A tryptophan in a loop of the target, ADP-ribosylation/crystallin J1 from Caulobacter, gave this site its character. Together with nearby prolines and a valine it offered a nonpolar surface, bordered by acidic side chains. The binder was a nanobody, numbered here sequentially along its chain, as is the target. All structures and binding effects were predictions from computer-built interfaces, and none was measured.

Target sequence: MTSVTLYQPVGLEELQAIKASDWRAFPPHDIEQPVFRPVTSEAFAAQLARDWNAAHTTYRRGYVVQFAVSKTFLDAYENKVSGTPGHEEYWIPSEDLSLLNAAIQGQIAVAGTFAGHDAEYRKLNETHA

Starting nanobody: QVQLVESGGGLVQAGGSLRLSCAASGFTDRVWRMEWYRQAPGKEREGVAYIYIPGHGTRYADSVKGRFTISRDNAKNTVYLQMNSLKPEDTAVYYCNVQVLDFAGKSYGYWGQGTQVTVSA

Computed backbone of the complex, before any changes:
């Protein structure tokens, strides 16, 4: 079965919910954000989290998580390209989040984290898979 | 801004067919879903069919599954609803709706004016 590795920037609250699911599921989305938008590169996920931190003053301890998902599931959704290679994201409606969670292969893992409040990204692994 | 114009409604006998069209005009590439809704007199507006723009996914209300087909023409920015085997209970004003994401990931819906479909016994 072919899988695709995707990345998602998450905050502490979302990470705690992922941990509570035994690292198997993303929590329900905010009702006002109806689309879940994971990306195809860790670097892009880190950039998105850094840009969000720069725009907000209250918090931003954050994490980038990675997960593998079946390609068969993803074929129902096209990615969006922001014009720069490696800046692809999938748009998955939040009503399909349970289907996404069921299509995750293995566990969601922490790929990296931001050190404190200074937005410096630190990978936890030495290589990309 | 997105503007929506529905067409194709009318009067048809039970068992007949109609094809609705919804022409969308606007300048955003952030449309993620186009939808058909309907509202019968005295009833709440209900979803009929949905099509996801960055993919091929479609969804249908149980009451129309197998009889209605939603499709789109990317080149013309138009969504269609092919309605077959029409029943009197399909009588309603049919509305096109387009869902657009802002940069924060919130979705906003835009509605057409609606087109009347009347199915006579």
């Amino acid at each position: 079965m072919t899988s695709v590795t995707l990345y998602q920037p998450v905050g502490l609250e979302e990470l705690q919910a992922i941990k509570a699911s035994d690292w198997r599921a993303f929590p329900p989305h905010d009702i006002e954000q109806p689309v879940f938008r994971p990306v195809t590169s860790e670097a892009f996920a880190a950039q998105l989290a850094r840009d969000w931190n720069a725009a907000h003053t209250t918090y931003r301890r954050g994490y980038v998580v990675q997960f593998a998902v079946s390609k068969t599931f993803l074929d129902a959704y096209e990615n969006k390209v922001s014009g720069t290679p490696g800046h692809e994201e999938y748009w998955i409606p939040s009503e399909d989040l349970s289907l996404l969670n069921a299509a995750i292969q293995g566990q969601i893992a922490v790929a990296g984290t931001f050190a404190g409040h200074d937005a410096e990204y630190r990978k936890l692994n030495e290589t990309h898979a | 801004q997105v503007q929506l114009v529905e067409s194709g409604g009318g009067l048809v006998q039970a068992g007949g067919s109609l094809r609705l069209s919804c022409a969308a005009s606007g300048f955003t590439d952030r449309v993620w879903r186009m939808e058909w809704y309907r509202q019968a007199p005295g009833k709440e507006r209900e979803g009929v069919a949905y099509i996801y723009i960055p993919g091929h996914g479609t969804r249908y209300a149980d009451s129309v599954k197998g009889r209605f087909t939603i499709s789109r023409d990317n080149a013309k920015n138009t969504v269609y609803l092919q309605m077959n085997s029409l029943k009197p209970e399909d009588t309603a004003v049919y509305y096109c709706n387009v869902q657009v994401l802002d940069f924060a990931g919130k979705s906003y819906g835009y509605w057409g004016q609606g087109t009347q479909v009347t199915v006579s016994a």

In the starting model, the binder's W32 (CDR1) and L101 (CDR3) both rested on the target's P34, V35 and W91. CDR2 reached the target's acidic helix residues, with Y52 hydrogen-bonded to E95 and R59 paired with E95 and D96. Each candidate made one edit to the current lead, which at first was this design.

Basically, G55->R in CDR2 moved predicted binding nowhere. The glycine had only grazed the target's A76 and E78, whereas the arginine lay against Y77 and formed a salt bridge with D96. Elsewhere, the binder's K106 lost its bridge to the target's E32, so gain and loss may have cancelled. The edit was not kept.

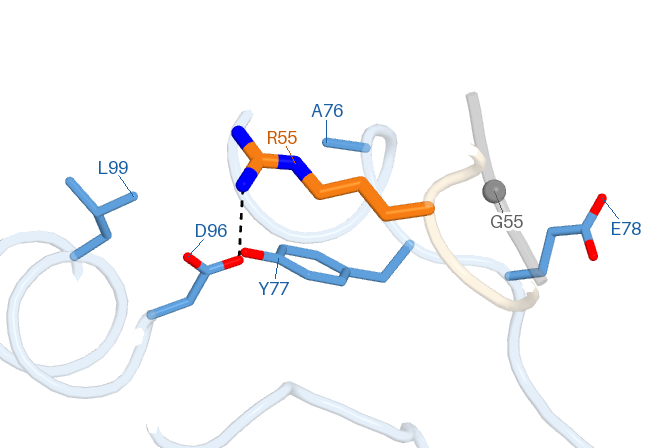
G55->R near the target's A76, Y77, E78 and D96, with the old side chain in gray, the new one in orange and target residues in blue. Here and below, any dashes link polar atoms that lie close in one sampled model; the text follows the consensus of the predictions, so the two can differ.

I'd call K106->R, in CDR3, neutral for predicted binding. The lysine had packed on the target's E32 and paired with its charge, while the arginine merely brushed E32 and Q33. That bridge apparently counted for little, which weakened the case for a cancellation in the previous candidate. The lysine stayed.

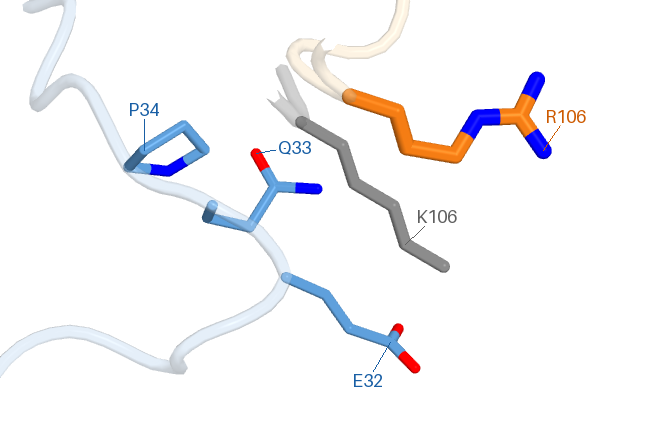
K106->R beside the target's E32, Q33 and P34.

For D29->E in CDR1, the model expected binding to fall. The aspartate had made only glancing contact with the target's K80, and the glutamate version could not be placed with confidence. The contacts did not explain why one extra methylene mattered, and D29 was retained.

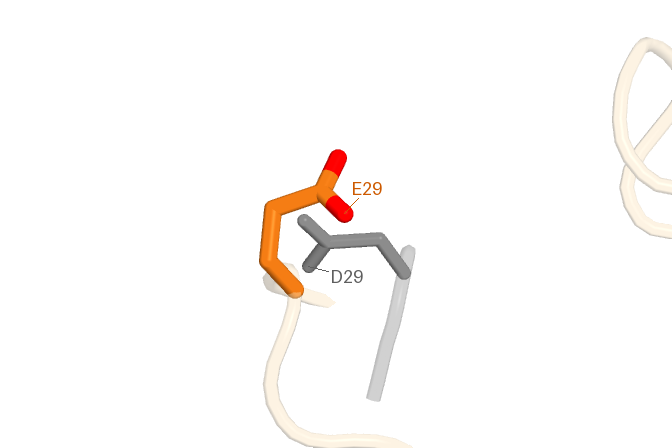
D29->E, with no target residue close enough to be drawn.

Carrying S107->Y in CDR3, the binder was predicted to attach much less firmly. The serine had sat against the target's P34, and with tyrosine no reliable arrangement emerged. Aromatic rings often stack well on proline, but this spot may have lacked the room. The edit was dropped.

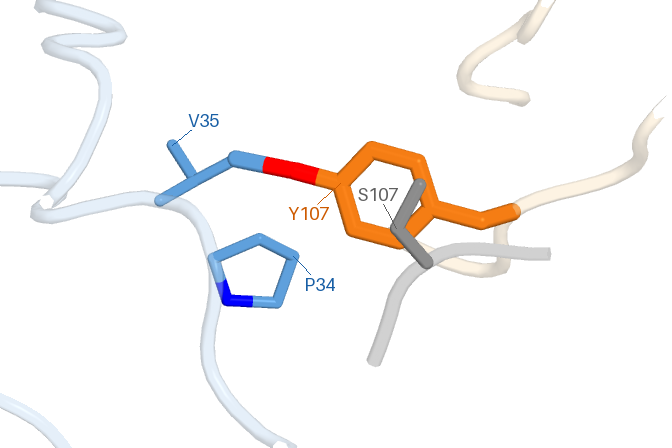
S107->Y next to the target's P34 and V35.

S107->R left the binder's modelled hold far looser than that of the current lead. Replacing the serine on the target's P34 with a long, charged chain again made the binding geometry uncertain. Since two different chemistries fared alike, size was the likelier cause. The serine remained.

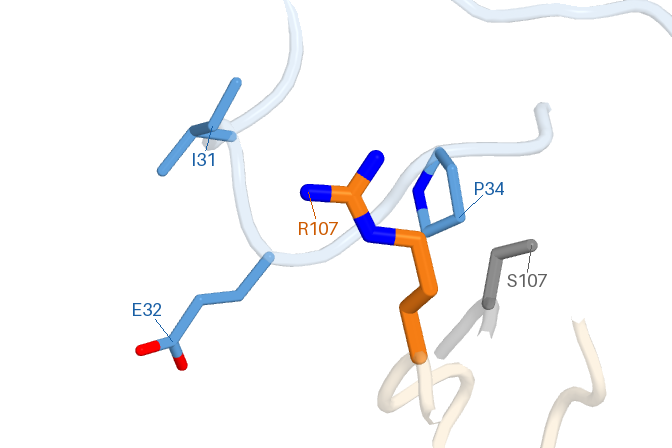
S107->R near the target's I31, E32 and P34.

L101->I, in CDR3, pushed predicted binding sharply downward. Leucine had nestled against the target's P34, V35 and W91, but its isomer yielded no trustworthy complex. Isoleucine is just as nonpolar and branches closer to the backbone, which suggested that this patch was sensitive to shape. Leucine was kept.

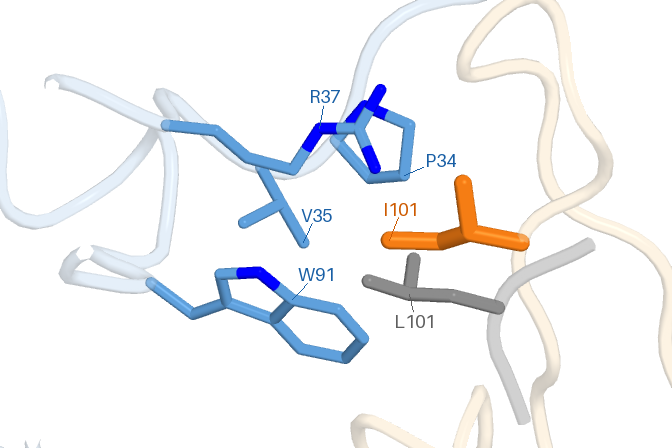
L101->I facing the target's P34, V35, R37 and W91.

I'd call P54->Y, in CDR2, a big winner for predicted binding. The proline had packed only on the target's W91. The tyrosine kept that contact, added K80, and hydrogen-bonded to E78 backbone to backbone. Nearby, the binder's H56 settled on the target's A76 and made a similar main-chain bond with it, while the binder's Y50 gained a hydrogen bond to E95. A broad ring suits both an indole and the hydrocarbon stem of lysine, and removing proline probably also freed the loop to align with the target's backbone. This candidate became the current lead.

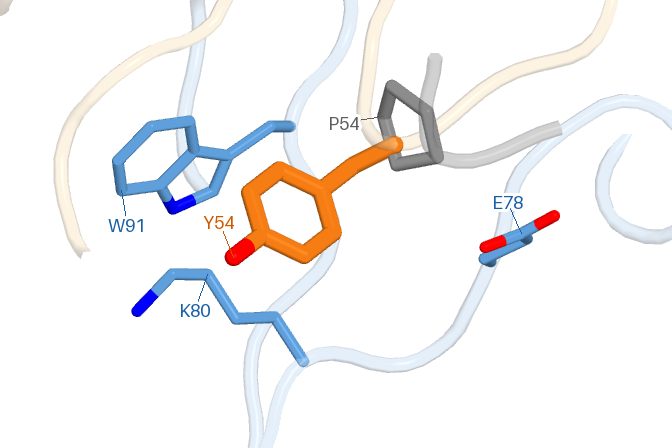
P54->Y among the target's E78, K80 and W91.

For L101->A, the model expected binding to fall steeply. With a methyl group in place of the leucine that had covered the target's P34, V35 and W91, the binder found no convincing position. Alanine was presumably too short to fill the patch, and the lead was unchanged.

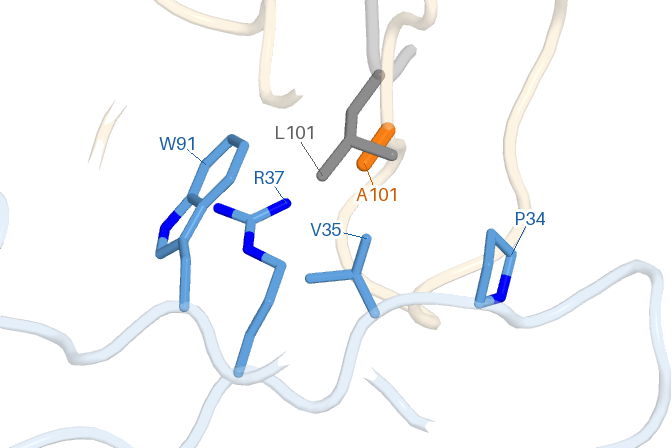
L101->A opposite the target's P34, V35, R37 and W91.

Carrying G55->R, now alongside Y54, the binder was expected to attach more firmly. Where glycine had skimmed the target's A76, Y77 and E78, arginine packed on Y77 and P93 and bridged to D96, although the binder's Y50 lost its bond to E95. The same edit had been neutral beside P54, when it did not pack on P93, so the altered loop may have presented it better. This candidate took over as the current lead, with both Y54 and R55.

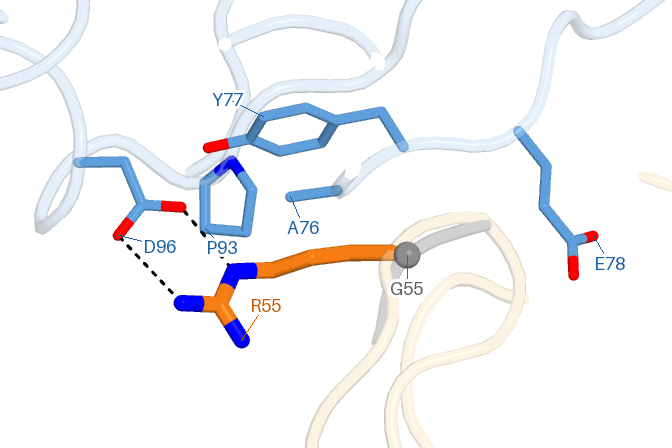
G55->R among the target's A76, Y77, E78, P93 and D96.

Y52->L, in CDR2, left the predicted hold much looser. Leucine still packed on the target's P93 but had no hydroxyl to offer E95, and new packing of the binder's R55 on D96 did not compensate. The position seemed to need the hydrogen bond, the ring or both, so tyrosine stayed.

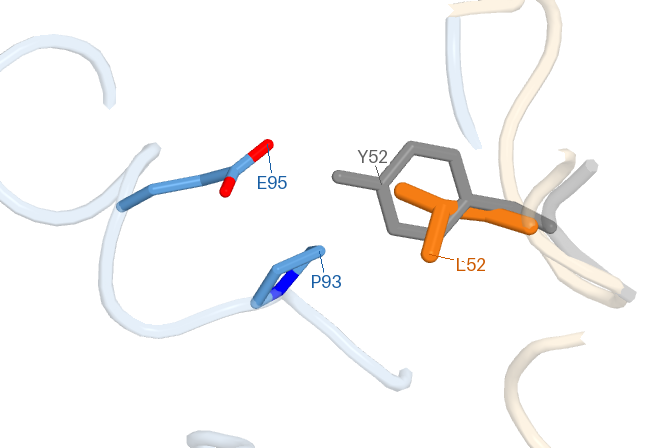
Y52->L beside the target's P93 and E95.

Basically, R55->T drove computed binding far downward. Threonine preserved the packing on the target's Y77 and P93, and the binder's Y52 gained contact with E95, but the salt bridge to D96 was gone. That pointed to arginine's charge and reach as its useful features. The edit was discarded.

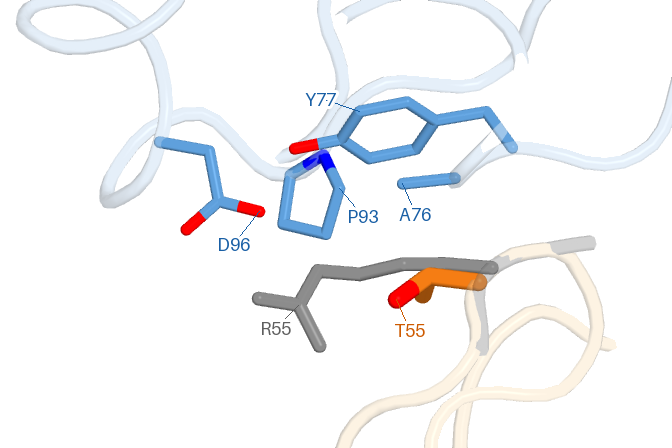
R55->T near the target's A76, Y77, P93 and D96.

I'd call L101->Q a heavy loser for predicted binding. Glutamine brought a polar amide to the spot where leucine had met the target's P34, V35 and W91, and the model could not settle on a complex. Taken with isoleucine and alanine, this implied a need for both leucine's shape and its nonpolar surface. L101 stayed.

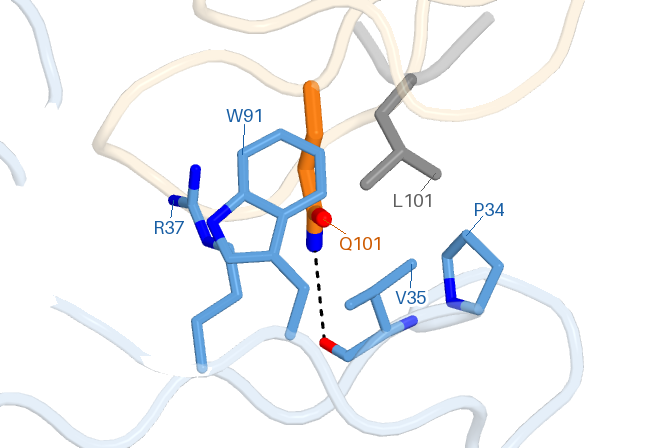
L101->Q facing the target's P34, V35, R37 and W91.

For Y54->R, the model expected a large fall in binding. Arginine kept the main-chain bond to the target's E78 and the packing on K80 and W91. It even added packing on E78 and a hydrogen bond to the backbone of N79, while the binder's R59 bridged to E95. The contacts therefore did not explain the loss, though a flexible cation beside K80 may have been a poor substitute for a ring. The backbone bond alone was evidently not enough, and tyrosine was retained.

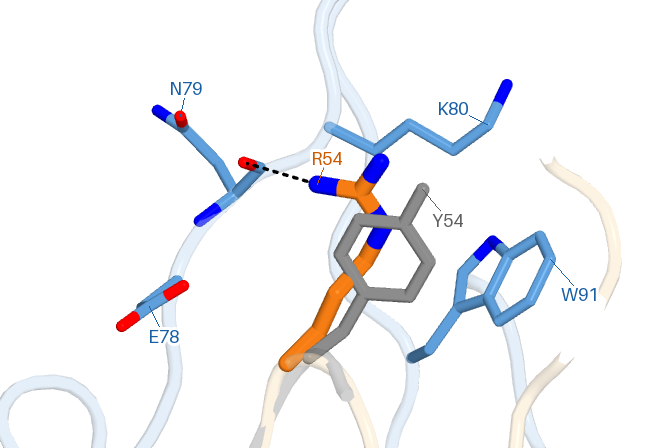
Y54->R among the target's E78, N79, K80 and W91.

Carrying S107->F, the binder was predicted to attach far less firmly. Exchanging the serine against the target's P34 for a nonpolar ring gave no dependable placement. As with tyrosine and arginine, crowding was a plausible reason, and the edit was set aside.

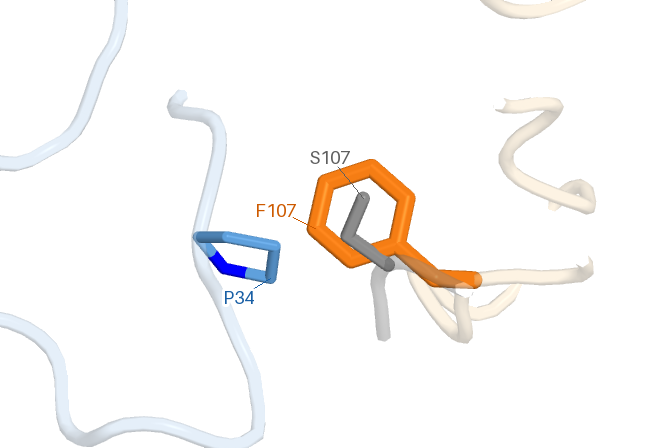
S107->F next to the target's P34.

R55->L left the modelled hold much looser than the current lead's. Leucine packed on the target's Y77 and P93 but could not pair with D96, and the binder's H56 lost its packing on A76. New contacts from the binder's R59 to E95 and F103 to D51 did not make up the difference. Like threonine, leucine suggested that packing without the charge was insufficient, and R55 stayed.

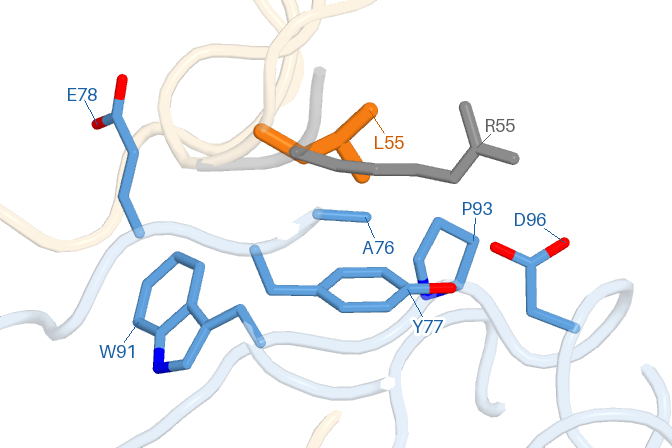
R55->L near the target's Y77, W91, P93 and D96.

The best design overall carried P54->Y and G55->R. It was predicted to bind far better than the starting nanobody, with moderate confidence in its modelled interface. That model also showed salt bridges from the binder's D29 to the target's K80 and from its framework R72 to E78.

Final nanobody: QVQLVESGGGLVQAGGSLRLSCAASGFTDRVWRMEWYRQAPGKEREGVAYIYIYRHGTRYADSVKGRFTISRDNAKNTVYLQMNSLKPEDTAVYYCNVQVLDFAGKSYGYWGQGTQVTVSA

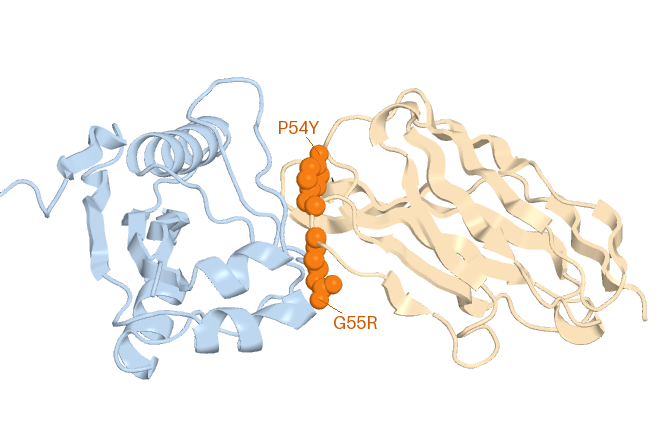
The whole final complex, with the target in pale blue, the binder in pale orange and the side chains that differ from the start as orange spheres.

For this target, the predictions favored a closely fitted nonpolar center: leucine at binder position 101 on the target's P34, V35 and W91, a patch shared with the binder's untested W32. In CDR2 they favored tyrosine at 52 for the target's P93 and E95, tyrosine at 54 across K80 and W91, and, with that ring in place, arginine at 55 reaching D96. Position 106 accepted either lysine or arginine. The changes to avoid were bulk in place of serine at 107, a smaller, polar or differently branched side chain at 101, and a longer acid at 29, along with loss of the tyrosine at 52 or 54 or of the positive charge at 55.